Reading a designed helical minibinder against a TubC docking domain protein

The target is a TubC N-terminal docking domain-containing protein from the bacterium Dielma fastidiosa, and the sequence used here may be only one domain of it. The binder is a 64-residue minibinder. Every structure and every verdict below comes from computation, not from a binding experiment, so whether any of these designs really binds is unknown.

Target sequence: MTEKQFQNLLAAEAVVHREGGIWFKTNEGRFQCVSDGTLAELKASDIVRKICSKDKIIEMIDRVGFITVIQAPNEKVRKEFYQQAMDKYDELEWIRVIKTAYLHGQDQRLQPYEEAYAKQAANYFHGEAAYLLNLPFSSIEAYIGEKVTSDDW

Starting binder sequence: SLSAREELPLLNARFRRFPRENKAKRERLGGRERERFERRESRQLLRFMILFFSLRERAREEEQ

Modelled complex:
Amino acid sequence: MTEKQFQNLLAAEAVVHREGGIWFKTNEGRFQCVSDGTLAELKASDIVRKICSKDKIIEMIDRVGFITVIQAPNEKVRKEFYQQAMDKYDELEWIRVIKTAYLHGQDQRLQPYEEAYAKQAANYFHGEAAYLLNLPFSSIEAYIGEKVTSDDW
Amino acid sequence: SLSAREELPLLNARFRRFPRENKAKRERLGGRERERFERRESRQLLRFMILFFSLRERAREEEQ
Repeated sequence: MTEKQFQNLLAAEAVVHREGGIWFKTNEGRFQCVSDGTLAELKASDIVRKICSKDKIIEMIDRVGFITVIQAPNEKVRKEFYQQAMDKYDELEWIRVIKTAYLHGQDQRLQPYEEAYAKQAANYFHGEAAYLLNLPFSSIEAYIGEKVTSDDW
Repeated sequence: SLSAREELPLLNARFRRFPRENKAKRERLGGRERERFERRESRQLLRFMILFFSLRERAREEEQ
């Protein structure tokens, strides 16, 4: 994020942290992590972008079935493709990572590095969703469960 | 109230059935009904993805 963009951030605005998931700016100026409540000062270089819209998150949740998985000829290339997906800092790519690891887990072929990437991607996607839906991070699964058959959010 | 070690095999069994049951049902629908079913299917899939990793983490913690 540029220094100008950073200086223009308002209280309650949430951002994608380069390494630390989703954070929002508090009234006193420090940022708070959505997933664990950690308070810290951030720099413009710590931040990739602002989070997306609520409508975008809902659209992504409703399109999980259509998102394709990572396909690679071997584990070395697959690990590279996981990292490339994470480097996009993109909601679709985070779901792709989580879904790929999930399906490998269903086939009893989930590697430890894949589970680590899935945890990182989940910290981003579920953190963004929880903040936009105004929920505690720990409540996102139960809320989606309630909304499985609902027409609204 | 089941432990994570007891819940994970039950969840895995539901995971294996979910795609097959939904494929057949989805193929019988059309138009807006199919779109609504596909949204519900996606929401349930995401829910299973969250539960799967959450239960694996709980299972590791319970073994420590």

The site on the target is built mostly from helices. It includes the stretch from Ile61 to Phe66, the stretch from Ile95 to Gln106, and residues around Glu115, Phe125, Glu141 and Val148, with Leu110, Asp151 and Trp153 contributed by loops. It mixes greasy side chains with acidic ones. The binder's helix 2 supplies most of the modelled contacts, and Asn12 and Phe15 on helix 1 add a few near the target's Tyr102 and Gln106. Each trial below changes the parent sequence, meaning the best design so far.

Q: In Trial 1, what happens when helix 2 of the binder takes p.Ser42Met, p.Arg43Leu and p.Phe53Leu together?

A: The trio is predicted to diminish binding strongly, so the parent sequence stays. In the parent, Ser42 hydrogen-bonds to the backbone of the target's Asp62, Val64 and Gly65, Arg43 forms a salt bridge with Asp62, and Phe53 sits against Ile98, Ala101, Tyr102, Glu115 and Ala118. The variant's model is too uncertain to show replacement contacts. Losing Arg43's positive charge beside Asp62 may contribute, but the three effects cannot be separated.

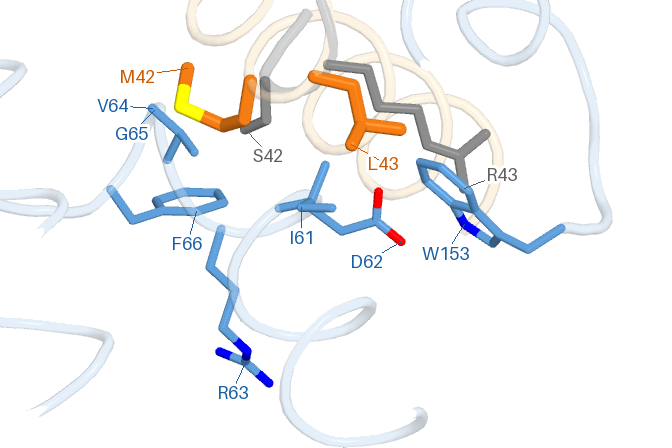
p.Ser42Met and p.Arg43Leu laid onto the earlier design's pose, with old side chains gray, new ones orange and target residues blue, including Asp62, Val64, Gly65 and Trp153. Here and below, any dashes link polar atoms that lie close in one sampled model; the text follows the consensus of the predictions, so the two can differ.

Q: Trial 2 makes two replacements on helix 2, p.Arg40Met and p.Leu45Lys. How does the pair fare?

A: It underperforms the parent sequence in silico by a wide margin and is dropped. Leu45 had rested on the target's Val64 and Tyr102, whereas Lys45 only grazes Val64 and Gly65. Met40 keeps Arg40's contact with Val148 but loses the one with Thr149. A charged lysine probably suits the greasy surface by Val64 poorly, though the pair was tested only together.

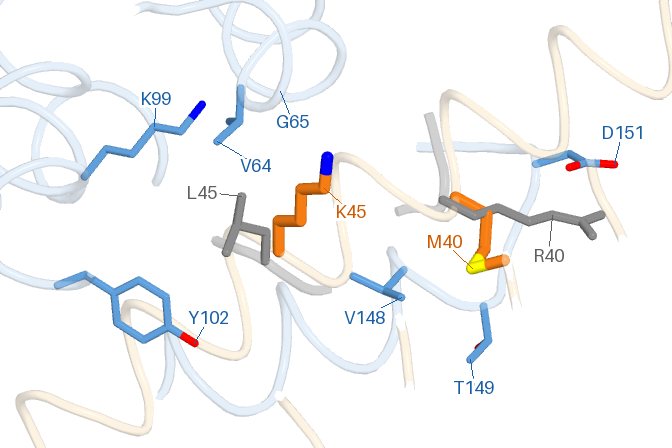
p.Arg40Met and p.Leu45Lys near the target's Val64, Tyr102, Val148 and Asp151.

Q: Trial 3 combines p.Arg47Val, p.Leu51Arg and p.Phe52Tyr, all on helix 2. Does the set help or hurt?

A: Predicted affinity is higher, and all three replacements carry forward. Arg47 had a salt bridge with the target's Glu141; Val47 instead touches Ile144, while Arg51 now pairs with Glu141. Tyr52 keeps Phe52's contacts with Tyr102 and Gly105. The favorable charge pairing is thus kept, just moved to another position, which may be part of the gain. No single replacement can claim it.

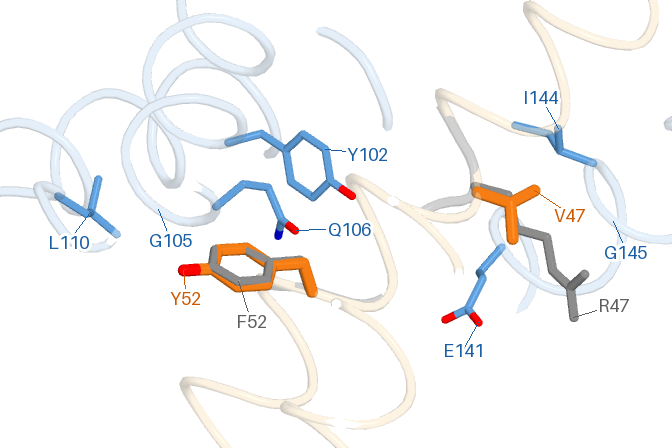
p.Arg47Val and p.Phe52Tyr near the target's Tyr102, Gly105, Glu141 and Ile144.

Q: In Trial 4, what do p.Glu38Leu and p.Arg51Ser do on helix 2?

A: The pair is predicted to be neutral, and the parent sequence is kept. Leu38 still lies against the target's Phe66, as Glu38 did. Ser51 exchanges Arg51's salt bridge with Glu141 for a hydrogen bond to the same residue. Both positions hold on to their target partners, which may be why little changes.

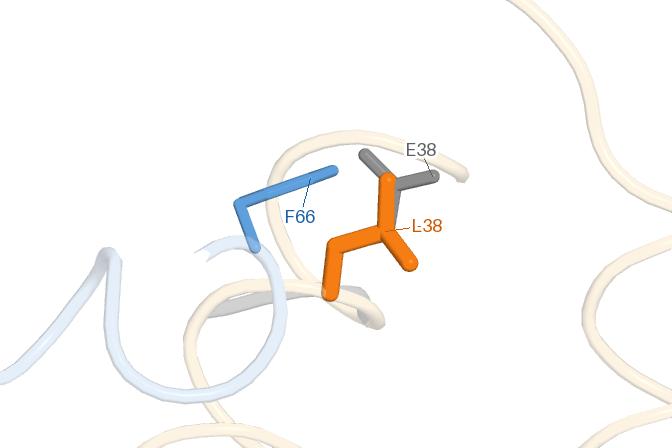
p.Glu38Leu beside the target's Phe66.

Q: Trial 5 pairs p.Arg43Met with p.Leu45Asp, again on helix 2. What is the verdict?

A: The pair is predicted to be strongly deleterious, and neither replacement is retained. Arg43 had bridged to the target's Asp62, hydrogen-bonded to the backbone of Lys147 and Ser150, and leaned on Val148 and Trp153; Leu45 had covered Val64. No trustworthy placement emerges for the new side chains. One likely problem is an acidic residue facing a greasy valine.

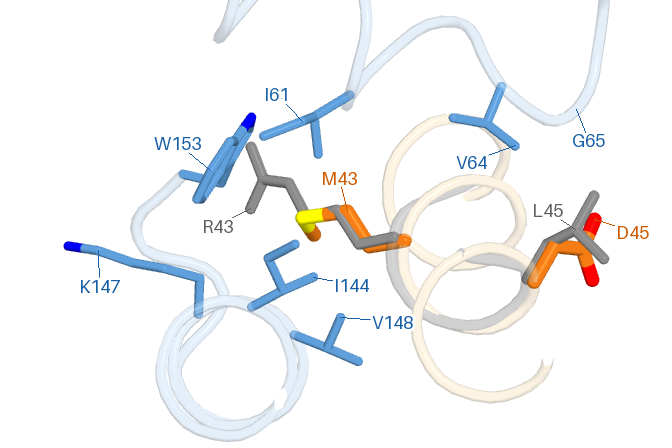
p.Arg43Met and p.Leu45Asp near the target's Val64, Lys147, Val148 and Trp153.

Q: Trial 6 changes one residue on helix 1, p.Arg16Asp, and two on helix 2, p.Leu46Gln and p.Met49Glu. What follows?

A: Predicted affinity is much lower, and the parent sequence is unchanged. Arg16 had only light contact with the target's Gln106. Leu46 had nestled against Ile61 and Ile144, and Met49 against Val64, Ile98, Lys99 and Tyr102. The variant's pose is unreliable, so its contacts cannot be compared. Polar or charged groups in these mostly greasy spots are a plausible cause.

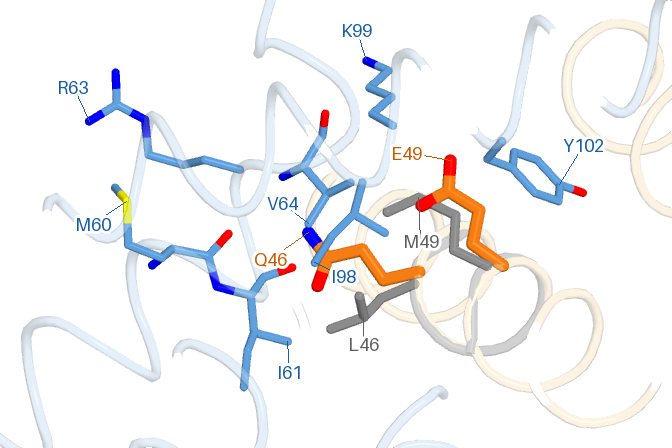
p.Leu46Gln and p.Met49Glu laid onto the earlier design's pose, near the target's Ile61, Val64, Ile98 and Tyr102.

Q: Trial 7 makes p.Glu27Ala on helix 1 and p.Leu46Tyr on helix 2. Which way does the prediction move?

A: The variant outperforms the parent sequence in silico, and both replacements carry forward. Position 27 has no steady target contact before or after. Leu46 had touched the target's Ile61 and Ile144; Tyr46 keeps both, adds Val64, Ile95 and Phe125, and hydrogen-bonds to His126. The larger aromatic side chain probably covers more of this surface, although this trial alone does not isolate it from p.Glu27Ala.

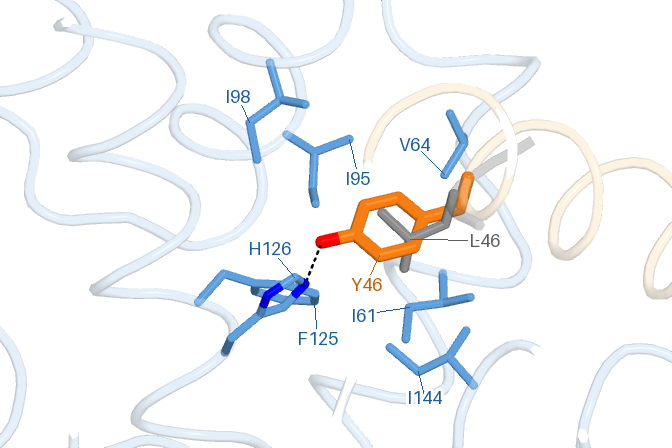
p.Leu46Tyr among the target's Ile61, Val64, Ile95, Phe125, His126 and Ile144.

Q: Trial 8 makes one replacement, p.Tyr46Ile. Can a smaller greasy residue do the same job?

A: Not according to the prediction: this replacement is expected to diminish binding, and Tyr46 stays. Ile46 keeps the target's Ile61, Val64 and Ile144 but gives up Ile95, Phe125 and the hydrogen bond to His126. As the only change made, it ties the loss to this position, and the lost aromatic and polar contacts are the likely reason.

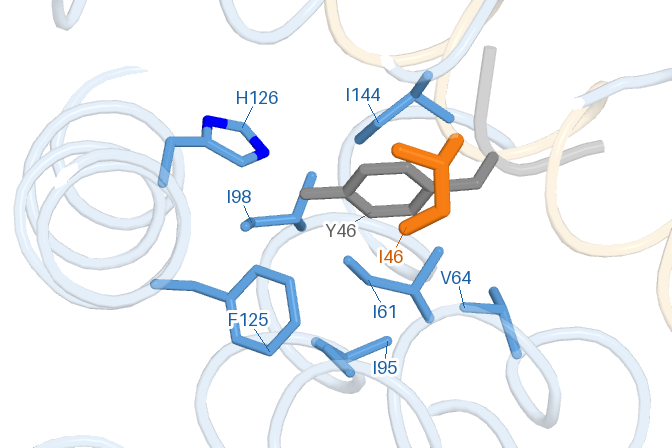
p.Tyr46Ile among the target's Ile61, Val64, Ile95, Phe125 and His126.

Q: Trial 9 tests p.Arg39Asn, p.Arg56Pro and p.Arg60Met along helix 2. How does the binder cope?

A: The set is predicted to be strongly deleterious and is set aside. Asn39 still meets the target's Asp62. Arg56 and Arg60, however, had both formed salt bridges with Glu115, and neither Pro56 nor Met60 makes a steady target contact. Removing two positive charges opposite an acidic residue probably costs something, but the shares of the three replacements are unknown.

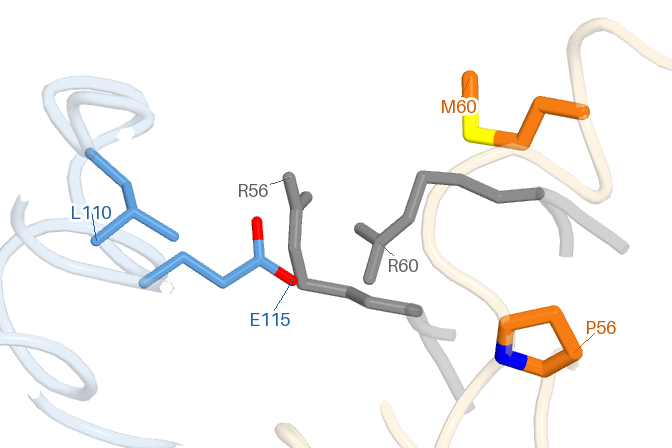
p.Arg56Pro and p.Arg60Met near the target's Leu110 and Glu115.

Q: Trial 10 joins p.Glu7Gln and p.Leu10Ile on helix 1 with p.Ser54Ala on helix 2. What is the effect?

A: Predicted affinity is higher, and all three replacements are adopted. The contacts do not explain it. Positions 7 and 10 have no steady target contact in either version, and Ala54 merely brushes the target's Glu141, where Ser54 had made a hydrogen bond. That bond was evidently not essential to the prediction.

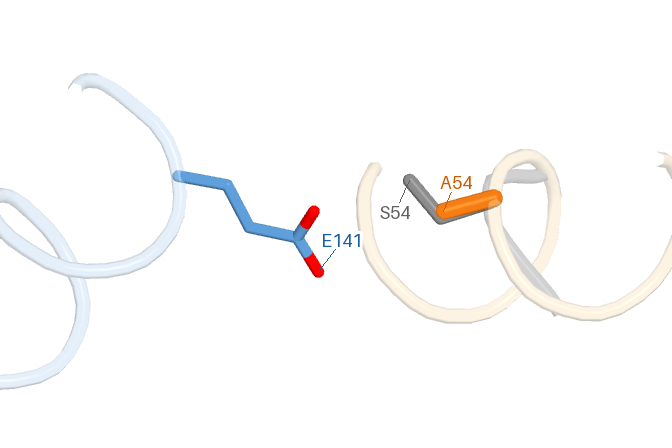
p.Ser54Ala beside the target's Glu141.

Q: Trial 11 changes only helix 1, with p.Pro19Gln. Can a residue away from the target matter?

A: In the prediction it does: the replacement is expected to boost binding, and Gln19 joins the parent sequence. Neither Pro19 nor Gln19 has a steady target contact, and Arg43 even loses its hydrogen bonds to the backbone of the target's Lys147 and Ser150. The interface offers no clear explanation; glutamine may simply suit a helix better than proline.

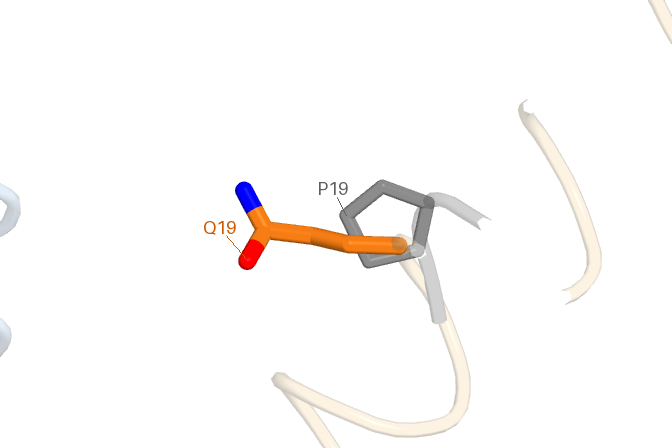
p.Pro19Gln on the binder's helix 1, with no target residue close enough to be drawn.

Q: Trial 12 puts p.Glu38Arg, p.Val47Phe and p.Met49Gln on helix 2. Does the combination pay?

A: It is predicted to diminish binding, so the parent sequence holds. Arg38 still touches the target's Phe66, and Phe47 adds Glu141 and Ile144 to Val47's contacts with Gly145 and Val148. Gln49 keeps Lys99 and Tyr102 but loses Met49's contacts with Val64 and Ile98. Polar glutamine is probably a weaker match for those two greasy residues, though the trial does not isolate it.

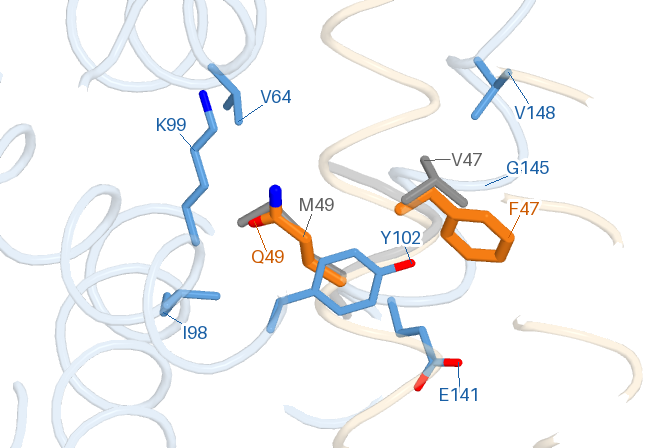
p.Val47Phe and p.Met49Gln near the target's Val64, Ile98, Tyr102, Glu141 and Val148.

Q: Trial 13 replaces two helix 2 residues with leucine, p.Tyr46Leu and p.Arg51Leu. What does the model say?

A: The pair underperforms in silico and is not kept. Leu46 retains the target's Ile61 and Val64 but loses Ile95, Phe125, Ile144 and the hydrogen bond to His126. Position 51 has only marginal contact either way, with Gly145 before and Val148 after. Leucine's smaller, nonpolar side chain probably cannot replace all that Tyr46 does.

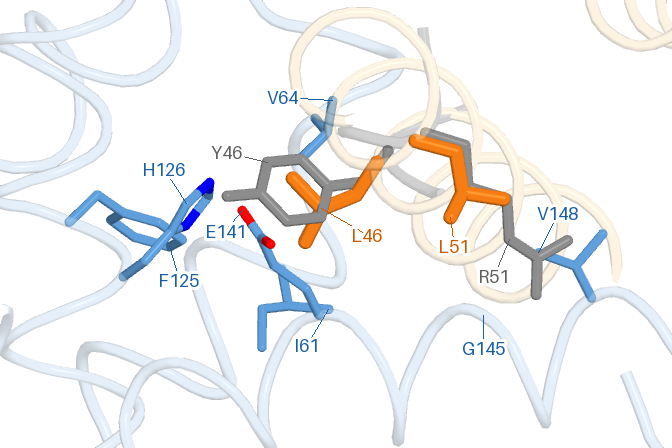
p.Tyr46Leu and p.Arg51Leu near the target's Ile61, Val64, Phe125, His126 and Gly145.

Q: Trial 14 changes three neighbors on helix 2: p.Arg43Asp, p.Gln44Arg and p.Leu45Asn. What becomes of the interface?

A: Binding is predicted to be greatly diminished, and the parent sequence remains. Arg43 had bridged to the target's Asp62 and covered Ile61, Val148 and Trp153, while Leu45 had covered Val64 and Tyr102; Gln44 had little contact. The new arrangement cannot be modelled with confidence. Placing Asp43 near Asp62 would set like charges together, a probable but unisolated penalty.

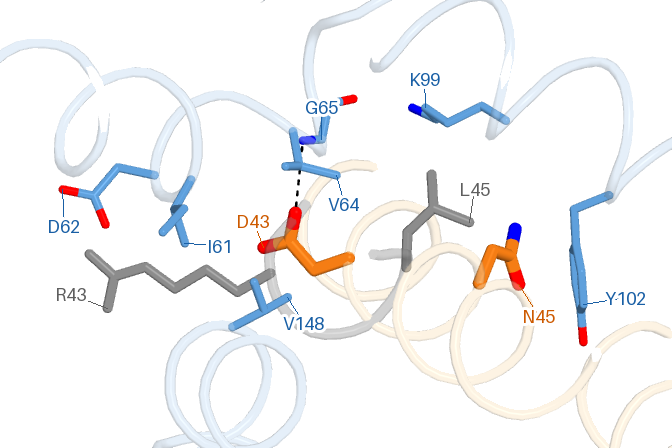
p.Arg43Asp and p.Leu45Asn near the target's Ile61, Asp62, Val64, Tyr102 and Val148.

Q: Trial 15 makes p.Pro9Ala on helix 1 and p.Ala59Ile on helix 2. Is there any shift?

A: Hardly any: the pair is predicted to be neutral and is not carried forward. Neither position has a steady target contact before or after, which fits the flat result. Arg43 gains a salt bridge with the target's Asp151, without a visible benefit.

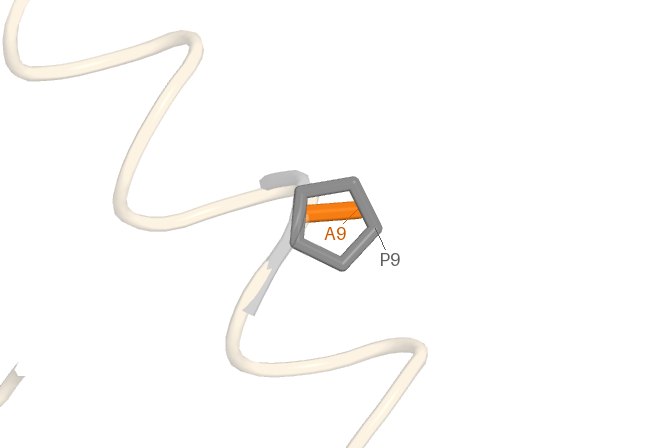
p.Pro9Ala on the binder's helix 1, with no target residue close enough to be drawn.

Q: Trial 16 adds two acidic residues to helix 1, p.Gln19Glu and p.Lys25Glu, and trims helix 2 with p.Val47Ala. Does the balance change?

A: The prediction is essentially unchanged, and the parent sequence is retained. Positions 19 and 25 stay clear of the target. Val47 had rested on the target's Gly145 and Val148, while the smaller Ala47 only skims Val148. Any cost of that trimming is either small or offset by the other changes.

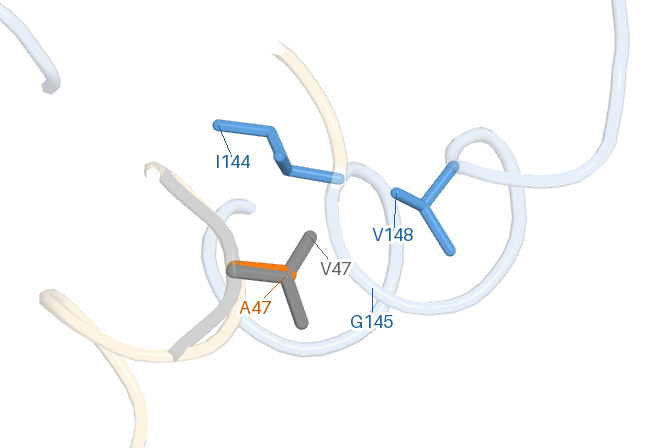
p.Val47Ala near the target's Ile144, Gly145 and Val148.

Q: Trial 17 brings together p.Ser42Gln, p.Gln44Asp and p.Phe53Leu on helix 2. How does this set compare?

A: It is predicted to be strongly deleterious and is rejected. Gln42 keeps a hydrogen bond to the backbone of the target's Gly65 but loses the one to Asp62, along with contacts to Arg63 and Val64. Asp44 gains contact with Val148. Leu53 keeps only Ala101 of Phe53's five partners, probably because it is smaller and lacks the ring. The blame cannot be divided.

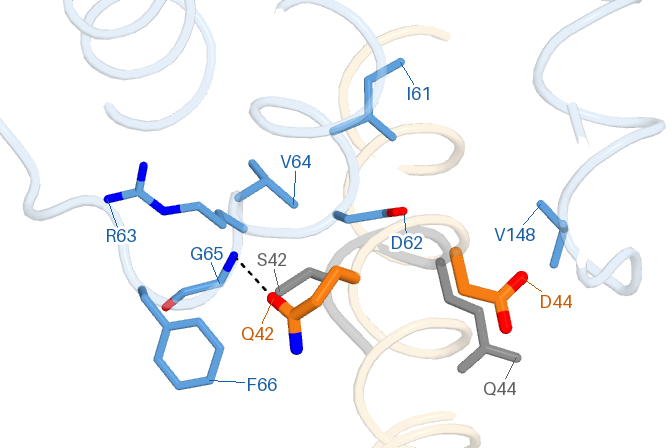
p.Ser42Gln and p.Gln44Asp near the target's Asp62, Arg63, Val64, Gly65 and Val148.

Q: Trial 18 tests p.Ile50Leu with p.Phe53Asn on helix 2. Does the parent sequence give way?

A: It does not, because predicted affinity is lower for the variant. Leu50 keeps the target's Glu141 and Ile144 but loses His126. Asn53 gives up Ile98, Ala101, Tyr102, Glu115 and Ala118, and only skims Glu141. A small polar side chain is probably a poor substitute for phenylalanine here, although Leu50 may share the cost.

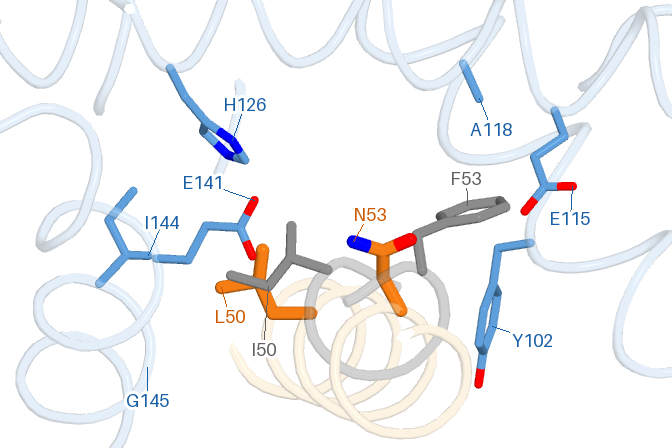
p.Ile50Leu and p.Phe53Asn near the target's Tyr102, Glu115, Ala118, His126 and Glu141.

The best design overall is therefore the parent sequence that emerged from Trial 11. It carries Gln7, Ile10, Gln19, Ala27, Tyr46, Val47, Arg51, Tyr52 and Ala54, and its predicted binding is far better than that of the starting design.

Final binder sequence: SLSAREQLPILNARFRRFQRENKAKRARLGGRERERFERRESRQLYVFMIRYFALRERAREEEQ

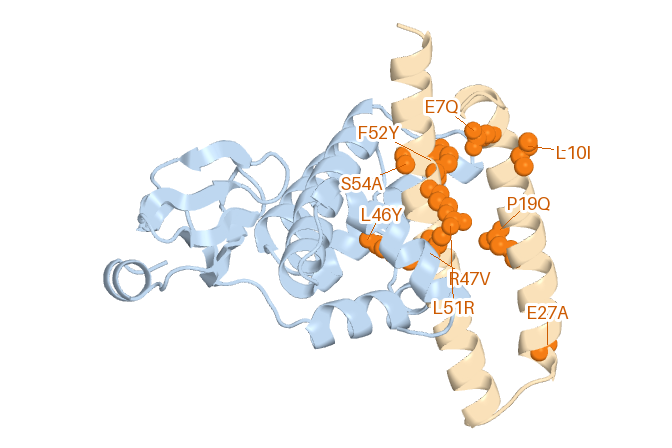
The whole final complex, with the target pale blue, the binder pale orange and the side chains that differ from the start shown as orange spheres.

What does this target want from a binder? The predictions favor a helix that sets greasy and aromatic side chains between positively charged ones. The clearest lesson is at position 46, where tyrosine reaches the target's Ile61, Ile95, Phe125 and His126, and changing it to isoleucine alone lowers the prediction.

Other lessons are more tentative, because the replacements came in groups. Position 53 appears to need phenylalanine against Ala101 and Tyr102, since every set with leucine or asparagine there does worse. Positions 45 and 49 seem to want leucine and methionine over Val64 and Tyr102; polar or charged substitutes appear only in losing sets. Arg43, facing Asp62, and Ser42, bonding to nearby backbone, are also best left alone on this evidence. Arg56 and Arg60 look useful opposite Glu115, but were changed only together.

Some positions look more tolerant. Position 38 meets Phe66 as glutamate, leucine or arginine, and position 47 accepts valine or, in a neutral set, alanine. Residues away from the target still deserve attention, since p.Pro19Gln alone improves the prediction without touching it. What the predictions advise against is acidic residues near Asp62 or Val64, and small or polar replacements for the large side chains at 46 and 53.